Swapping residues in a minibinder against a ubiquitin-like protein

The target is a ubiquitin-like domain-containing protein from core chlorophytes, a group of green algae; the sequence shown may be one domain of it.
Target sequence: MYIRCKRKKVTVFLQVEPTDTVLEVKAKLQGLLNQDPSALQLQKDGVVLEDARKLADLKVENDDVVAMCYKQEDGGFEPVEIAEFAEAGGGAAADQAPEPMQR
The binder is a minibinder of 84 residues, and it starts as follows.
Starting binder sequence: SNRRARLFIARLRGNWFVLLELIDIRPLTIVEVETEGEAYQVARNVLNYLAGYSYIEVRVLKSERESERKIREFKRRREEIARQ

In silico complex, binder last:
Amino acid sequence: MYIRCKRKKVTVFLQVEPTDTVLEVKAKLQGLLNQDPSALQLQKDGVVLEDARKLADLKVENDDVVAMCYKQEDGGFEPVEIAEFAEAGGGAAADQAPEPMQR
Amino acid sequence: SNRRARLFIARLRGNWFVLLELIDIRPLTIVEVETEGEAYQVARNVLNYLAGYSYIEVRVLKSERESERKIREFKRRREEIARQ
């Protein structure tokens, strides 16, 4: 199973298991992003995913988007912000098929 | 350590990719970022995290055609693993 961990213009396509805890997912992201799990918050559909919960119990499924939020200096977490990658020349509406996610 | 990894840095259609294969434990990781600097920082983070590995291959893919083939290969293999 994989999930799409997204923050701003970053996407991590991360291999996970339904039995992984949120904390274990954060540990996988730590090796990629150099963010301590305590400085990383994960959300699905606006709901904060608690460290001790398993992905299956949170109904996280294959290909789901999971937002990543970094801890700010004031101790709070930044709000969810997920952006599309801009093509060169910008401006044009981008309501089109994404880069092929399969093949 | 007997652990082995391959890491590819690729550019396709203005975006940058870091493709990580942990050969002995089979996870594939794809990281898509906006800039070259972000891609190299992710690669540096990975190399520091894997410093105990006995073999790490790092390759910067030179053309968009080569990049597209490797990214497509990784996405296909990810889907196959996800179905297990």
């Amino acid at each position: 199973m994989y999930i799409r961990c997204k923050r701003k213009k970053v996407t991590v396509f991360l291999q996970v298991e339904p039995t992984d805890t949120v904390l274990e997912v954060k540990a996988k992201l730590q090796g990629l992003l150099n963010q301590d799990p305590s400085a990383l918050q994960l959300q699905k559909d606006g709901v904060v995913l608690e460290d001790a919960r398993k992905l299956a119990d949170l109904k996280v499924e294959n290909d789901d988007v999971v937002a990543m939020c970094y801890k700010q200096e004031d101790g709070g977490f930044e709000p969810v912000e997920i952006a599309e990658f801009a093509e060169a020349g910008g401006g044009a509406a981008a309501d089109q098929a994404p880069e092929p996610m399969q093949r | 350590s007997n652990r082995r990894a391959r890491l590819f840095i690729a550019r396709l259609r203005g975006n940058w990719f870091v493709l990580l294969e942990l050969i002995d434990i089979r996870p594939l990781t794809i990281v898509e970022v906006e800039t070259e600097g972000e891609a190299y920082q992710v690669a540096r983070n990975v190399l520091n995290y894997l410093a105990g590995y006995s073999y790490i291959e790092v390759r910067v893919l030179k053309s968009e055609r080569e990049s597209e083939r490797k990214i497509r290969e990784f996405k296909r293999r990810r889907e196959e693993i996800a179905r297990q």
Every structure and every outcome below is a prediction model's view of the interface, not a laboratory result.

What happens when Arg13, in a loop of the binder, becomes lysine through R13K? The variant is predicted to bind worse, so the starting design remains the running best. Arg13 has no lasting contact with the target, and the model gives no trustworthy placement for the variant. Both side chains are long and positively charged, so the contacts do not explain the drop.

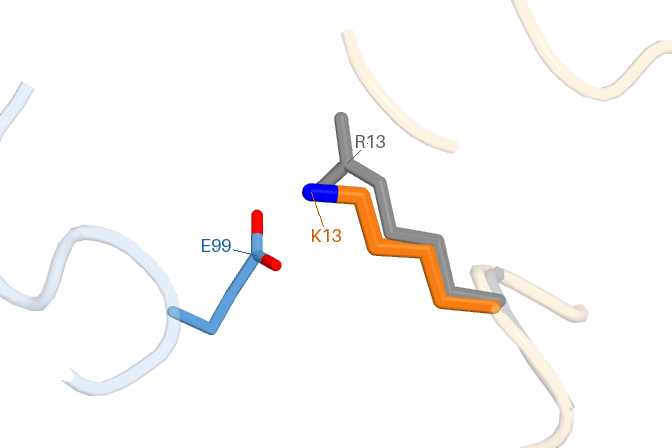
R13K, with the old side chain in gray, the new one in orange and the target's Glu99 in blue, the variant laid onto the earlier design's pose. In every panel, a dashed line is a polar contact in that particular model; some don't hold up in repeat predictions, and the text doesn't count them.

Can the binder's third strand take a large aromatic ring at position 29, through T29W? The swap is predicted to diminish binding, and it is not kept. Thr29 rests against the target's Leu32, whereas the tryptophan variant yields no pose that can be relied on. Tryptophan is far bulkier than threonine, so crowding is a reasonable inference, though not one the model shows directly.

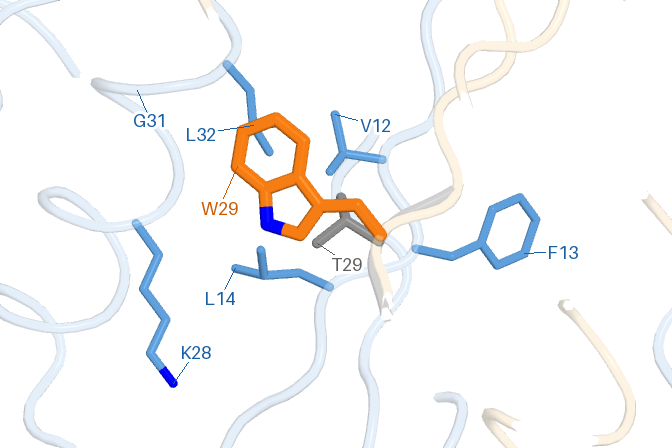
T29W laid onto the earlier design's pose, with the target's Val12, Phe13, Leu14, Lys28, Gly31 and Leu32 drawn.

Does it matter if Ser67, on the binder's second helix, loses its hydroxyl group through S67A? The variant ranks lower, and the running best is unchanged. Ser67 does not steadily touch the target, and the variant's own pose is too uncertain to read. Nothing in the contacts accounts for the result.

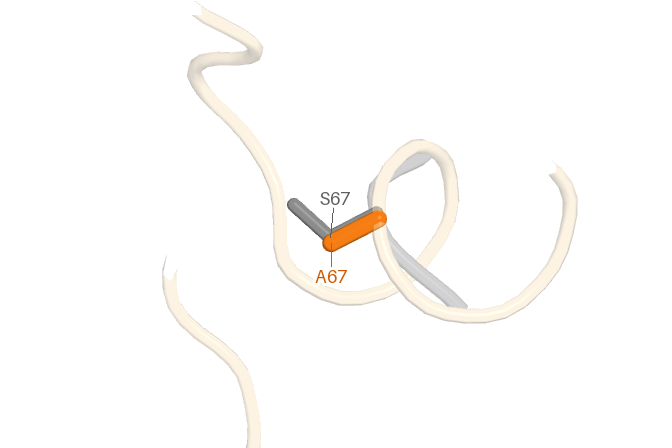
S67A laid onto the earlier design's pose, with no target residue close enough to be drawn.

How does the third strand respond when Leu28 is trimmed to a slightly smaller greasy residue, through L28V? The modelled interaction gets weaker, and leucine stays. Leu28 only grazes the target's Phe13 and Gln15, and the valine variant has no dependable pose to compare. The lost bulk may matter, but such light contact gives that idea little support.

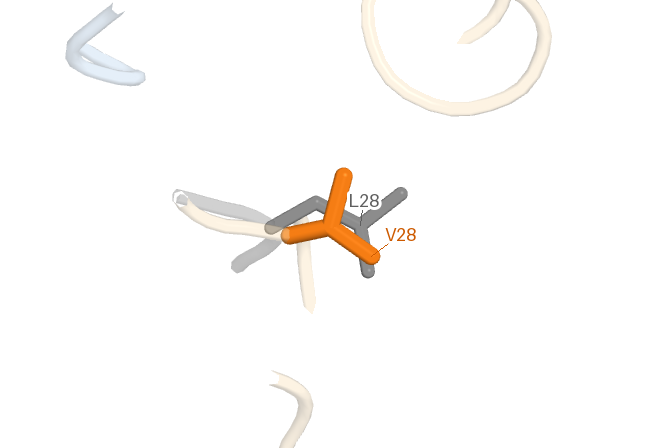
L28V laid onto the earlier design's pose, with no target residue close enough to be drawn.

What if two binder positions change together, Ala51 in a loop and Ile81 on the second helix, as A51S/I81M? This pair is predicted to bind better and becomes the running best. Ser51, like the alanine before it, makes no steady contact. Ile81 merely brushes the target's Gln15, while Met81 packs against it. Methionine's longer, flexible side chain may reach that residue more easily, but the two swaps are not separated, so neither earns the credit alone.

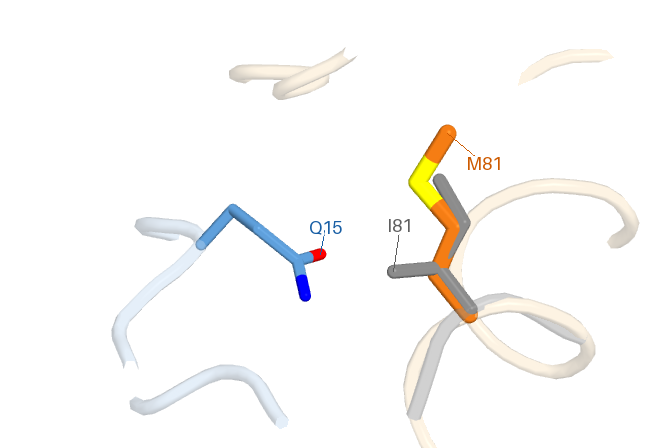
I81M, with the old binder laid onto the new pose and the target's Gln15 drawn.

Would an aromatic ring serve better than leucine at position 12, on the binder's first strand, through L12F? It is predicted to boost binding, and the swap is carried forward. The contacts offer no clear reason: neither Leu12 nor Phe12 holds a steady contact here, and Val46 on the binder's first helix even gives up its packing on the target's Leu32.

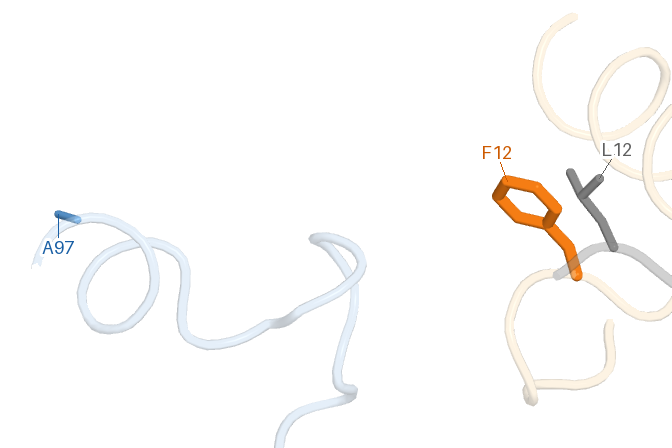
L12F, with the target's Ala97 drawn.

What does reversing the charge of Glu79, on the second helix, do in E79K? The swap is predicted to destabilize the complex, and glutamate is retained. Glu79 hydrogen-bonds to the target's Tyr2 and packs against it; Lys79 keeps no steady contact at all. The likely inference is that a positive side chain cannot stand in for glutamate beside this tyrosine.

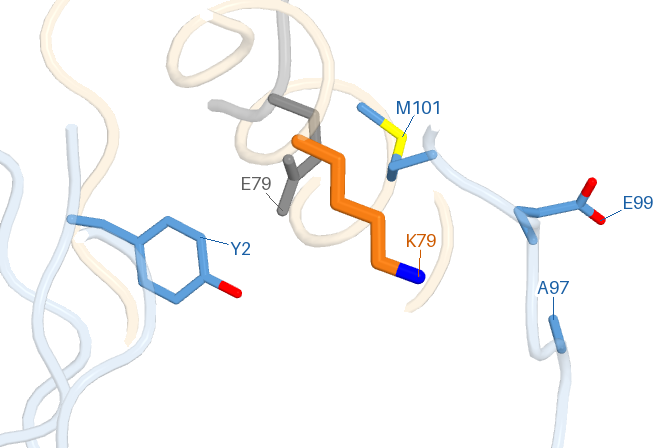
E79K, with the target's Tyr2, Ala97, Glu99 and Met101 drawn.

Proline is rigid and carries no charge, so what follows when Pro27, on the third strand, is replaced by glutamate in P27E? The variant is predicted to bind far better, and it becomes the running best. Pro27 packs on the target's Gln15. Glu27 keeps that packing and adds a salt bridge with the target's Lys28. The whole pose also shifts, and the backbone of the neighboring Leu28 gains a hydrogen bond to Gln15. A polar side chain probably suits this spot better than proline, but the share owed to each change is unclear.

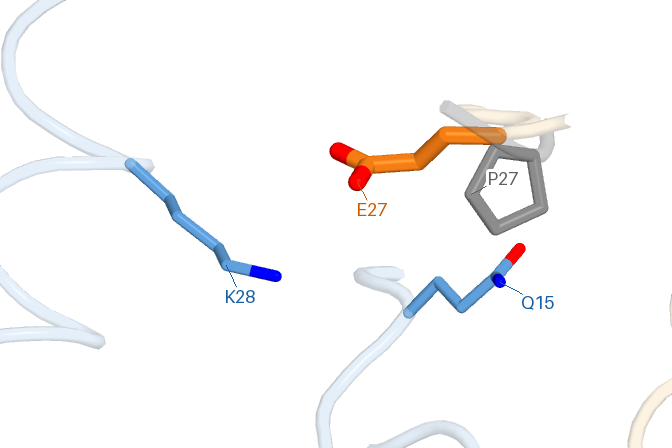
P27E, with the target's Gln15 and Lys28 drawn.

Is a greasy, branched residue welcome at position 29 if Val58, on the binder's fourth strand, turns acidic at the same time, as T29I/V58E? The modelled interaction gets much weaker, and both swaps are dropped. Ile29 still packs on the target's Leu32, just as Thr29 does, and position 58 has no steady contact before or after. What changes is the pose, which shifts and costs Val46 its backbone hydrogen bond with the target's Gly31. That loss may contribute, but the pair does not show which swap is to blame.

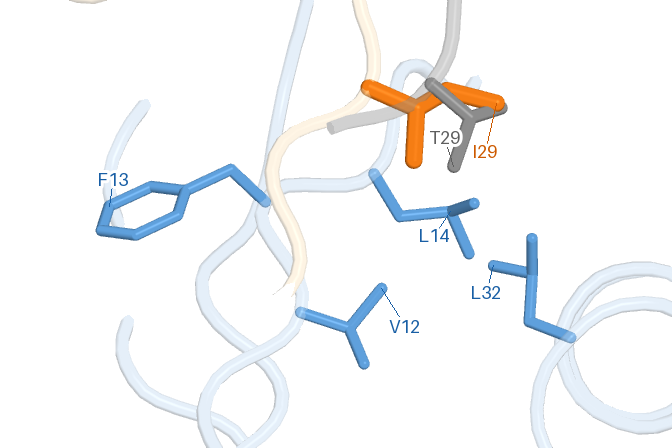
T29I, with the target's Val12, Phe13, Leu14 and Leu32 drawn.

What if the binder gives up greasy surface in two places, with histidine for Phe12 and alanine for Val31, in F12H/V31A? The pair ranks far lower, so both original residues stay. In the running best, Phe12 now packs on the target's Met101 and Val31 on its Val12. The variant has no pose firm enough to show what replaces those contacts. Losing nonpolar surface at both sites is a plausible cause, with the blame undivided.

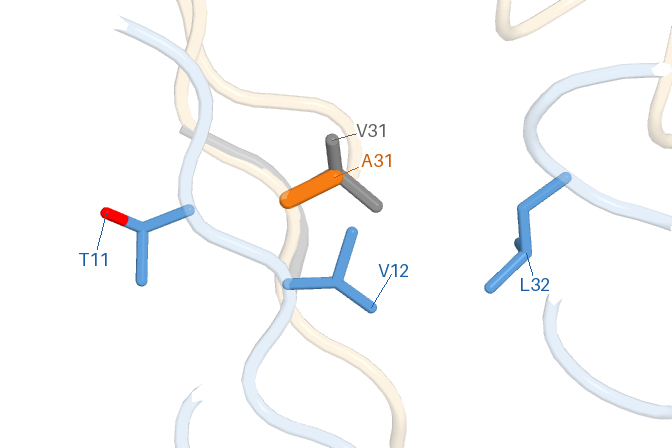
V31A laid onto the earlier design's pose, with the target's Thr11, Val12 and Leu32 drawn.

Can the second helix exchange characters at two positions, greasy at 78 and charged at 81, through R78L/M81R? The double variant is predicted to stabilize the complex, and it becomes the running best. Arg78 packs on the target's Tyr2 and Phe13; Leu78 packs on Tyr2 and Gln15. At 81, methionine and arginine alike make only light contact near Gln15, with arginine also grazing Met1. Elsewhere, Val31 gains packing on Leu32, and Lys75 gains packing on Phe13. A nonpolar leucine plausibly suits Tyr2, but the two swaps are not tested apart.

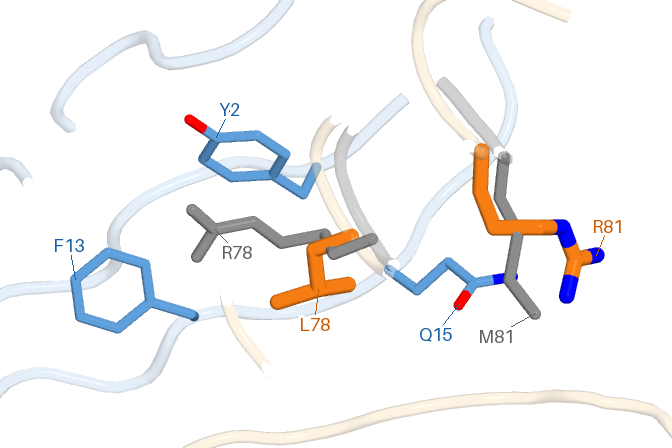
R78L and M81R, with the target's Tyr2, Phe13 and Gln15 drawn.

Does position 27 need its negative charge, and position 13 its long side chain, when both change in R13G/E27H? Binding is predicted to stay about the same, so the running best stands. Gly13 brushes the target's Arg103 as lightly as Arg13 does. His27 loses the salt bridge with Lys28 but keeps packing on Gln15, and its side chain hydrogen-bonds to that residue's backbone. The new polar contact may make up for the lost one.

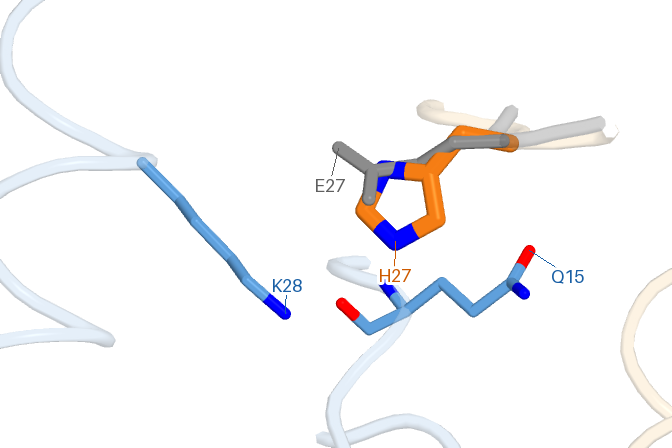
E27H, with the target's Gln15 and Lys28 drawn.

What if the second helix sheds two positive charges, with glutamate at 72 and serine at 81, in R72E/R81S? The variant ranks level with the running best, which is kept. Arg72 only grazes the target's Met101, and Glu72 has no steady contact. Ser81 touches Met1 and Gln15 as faintly as Arg81 does. Lys75 loses its packing on Phe13, yet the prediction hardly moves. With such light contacts at both sites, a small effect is unsurprising.

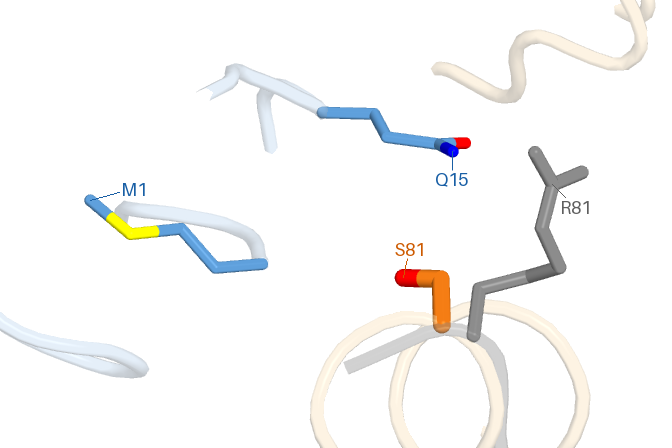
R81S, with the target's Met1 and Gln15 drawn.

How much rides on Asn45, on the first helix, if N45A removes its polar group? The complex is predicted to be about as stable as before, and asparagine remains. That is puzzling, because the side chain of Asn45 hydrogen-bonds to the backbone of the target's Leu32 and packs there, while Ala45 only skims Gly31, Leu32 and Asn34. Val31 also loses its packing on Leu32, and Tyr49 loses its hydrogen bond to Gln30 and its packing there. The contacts do not explain why so little changes.

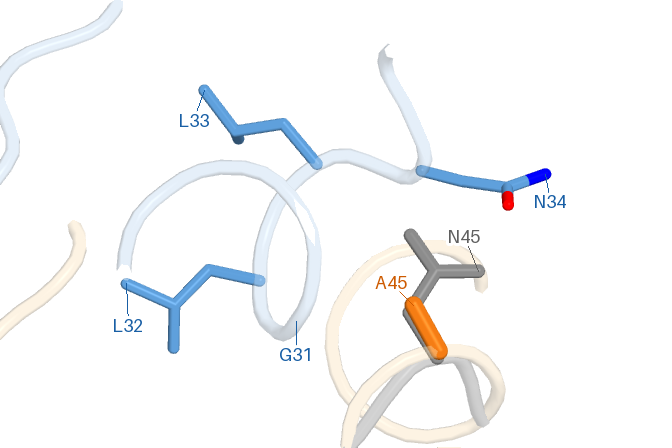
N45A, with the target's Gly31, Leu32, Leu33 and Asn34 drawn.

Can a greasy side chain replace the charged one at position 75, on the second helix, through K75M? The modelled interaction is neither clearly stronger nor weaker, and lysine is kept. Lys75 packs on the target's Phe13 and Met101, and its side chain hydrogen-bonds to the backbone of Gln102. Met75 retains only the Phe13 packing, and Glu32 loses its salt bridge with Arg103. In return, Phe12 and Ile71 pack on Pro98, and Glu32 packs on Gln96. These gains may offset the losses.

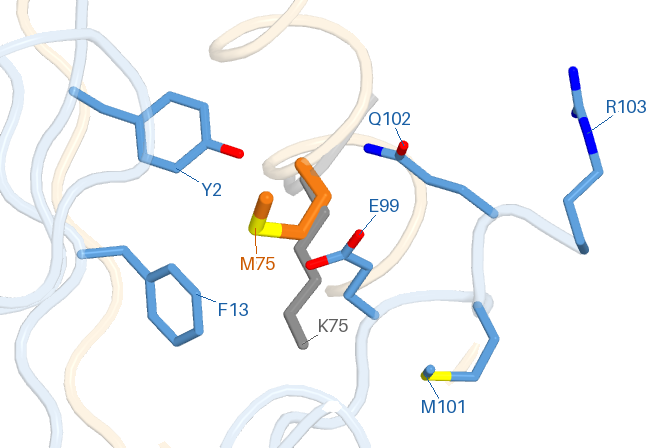
K75M, with the target's Tyr2, Phe13, Glu99, Met101, Gln102 and Arg103 drawn.

What if position 27 turns positive while Arg72 becomes histidine, in E27K/R72H? The pair is predicted to bind about equally well, and neither swap is adopted. Lys27 still packs on Gln15, but it trades the salt bridge with Lys28 for one with the target's Glu17, and it now sits near the like charge of Lys28. His72 packs on Met101, which Arg72 only grazes. The new attraction to Glu17 may balance the repulsion from Lys28.

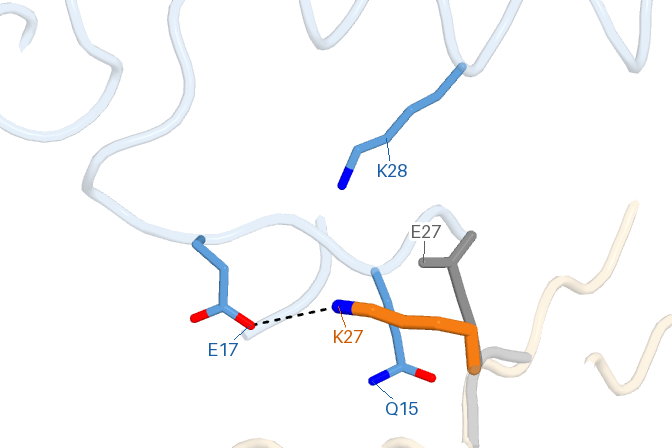
E27K, with the target's Gln15, Glu17 and Lys28 drawn.

Does it help to put a lysine at position 20, on the second strand, and to reshape the greasy residue at 30, on the third, as L20K/I30L? The prediction stays about level, so the running best holds. Leu20 only skims the target's Leu32, while Lys20 packs on it. Leu30 keeps both the backbone hydrogen bonding with Phe13 and the packing that Ile30 has. Tyr49 gains packing on Asn34 but loses its hydrogen bond to Gln30. Isoleucine and leucine are equally greasy, which fits the small effect at 30.

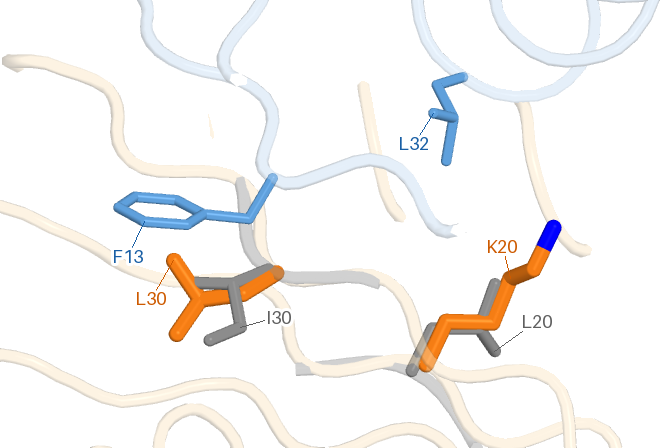
I30L and L20K, with the target's Phe13 and Leu32 drawn.

Which design stands at the end? It is the one carrying L12F, P27E, A51S and R78L, with position 81 changed from isoleucine to methionine and then to arginine. It is predicted to bind far better than the starting design.
Final binder sequence: SNRRARLFIARFRGNWFVLLELIDIRELTIVEVETEGEAYQVARNVLNYLSGYSYIEVRVLKSERESERKIREFKRRLEERARQ

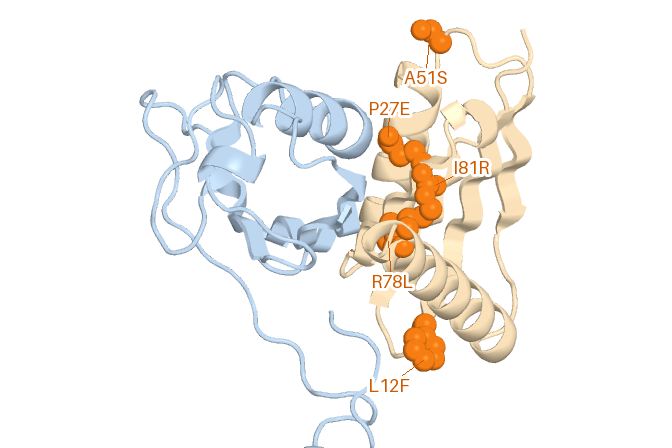
The whole final complex, with the target in pale blue, the binder in pale orange and the side chains that differ from the start shown as orange spheres.

What, then, does this target want from a binder? The predictions favor a third strand that pairs with the target's edge: Ile30 and Glu32 share backbone hydrogen bonds with Phe13 and Thr11, while Val31 and Val33 pack on Val12 and Val10. Position 30 tolerates leucine or isoleucine. Position 29 is best left as threonine, since tryptophan ranks lower and isoleucine fell far behind, though alongside V58E. Shrinking Val31 is risky too, with the doubt that F12H came with it.

At position 27, a polar side chain is favored over proline. Glutamate, histidine and lysine come out about level, the last two in pairs, so the salt bridge with Lys28 does not look essential. Glu34 forms a salt bridge with the target's Lys9, but no variant tests it.

On the first helix, Asn45, Val46 and Tyr49 cover Gln30 to Asn34, yet N45A costs little in the prediction. On the second helix, a nonpolar residue at 78 looks suited to Tyr2, though it was tried only together with M81R. Lysine and methionine both serve at 75, and position 81 tolerates several side chains. Lysine at 79 is best avoided on the evidence of an earlier pose, although Glu79 is not among the final model's main contacts.

The predictions also favor phenylalanine over leucine at 12. Finally, positions away from the interface deserve care: S67A ranks lower without any contact to explain it.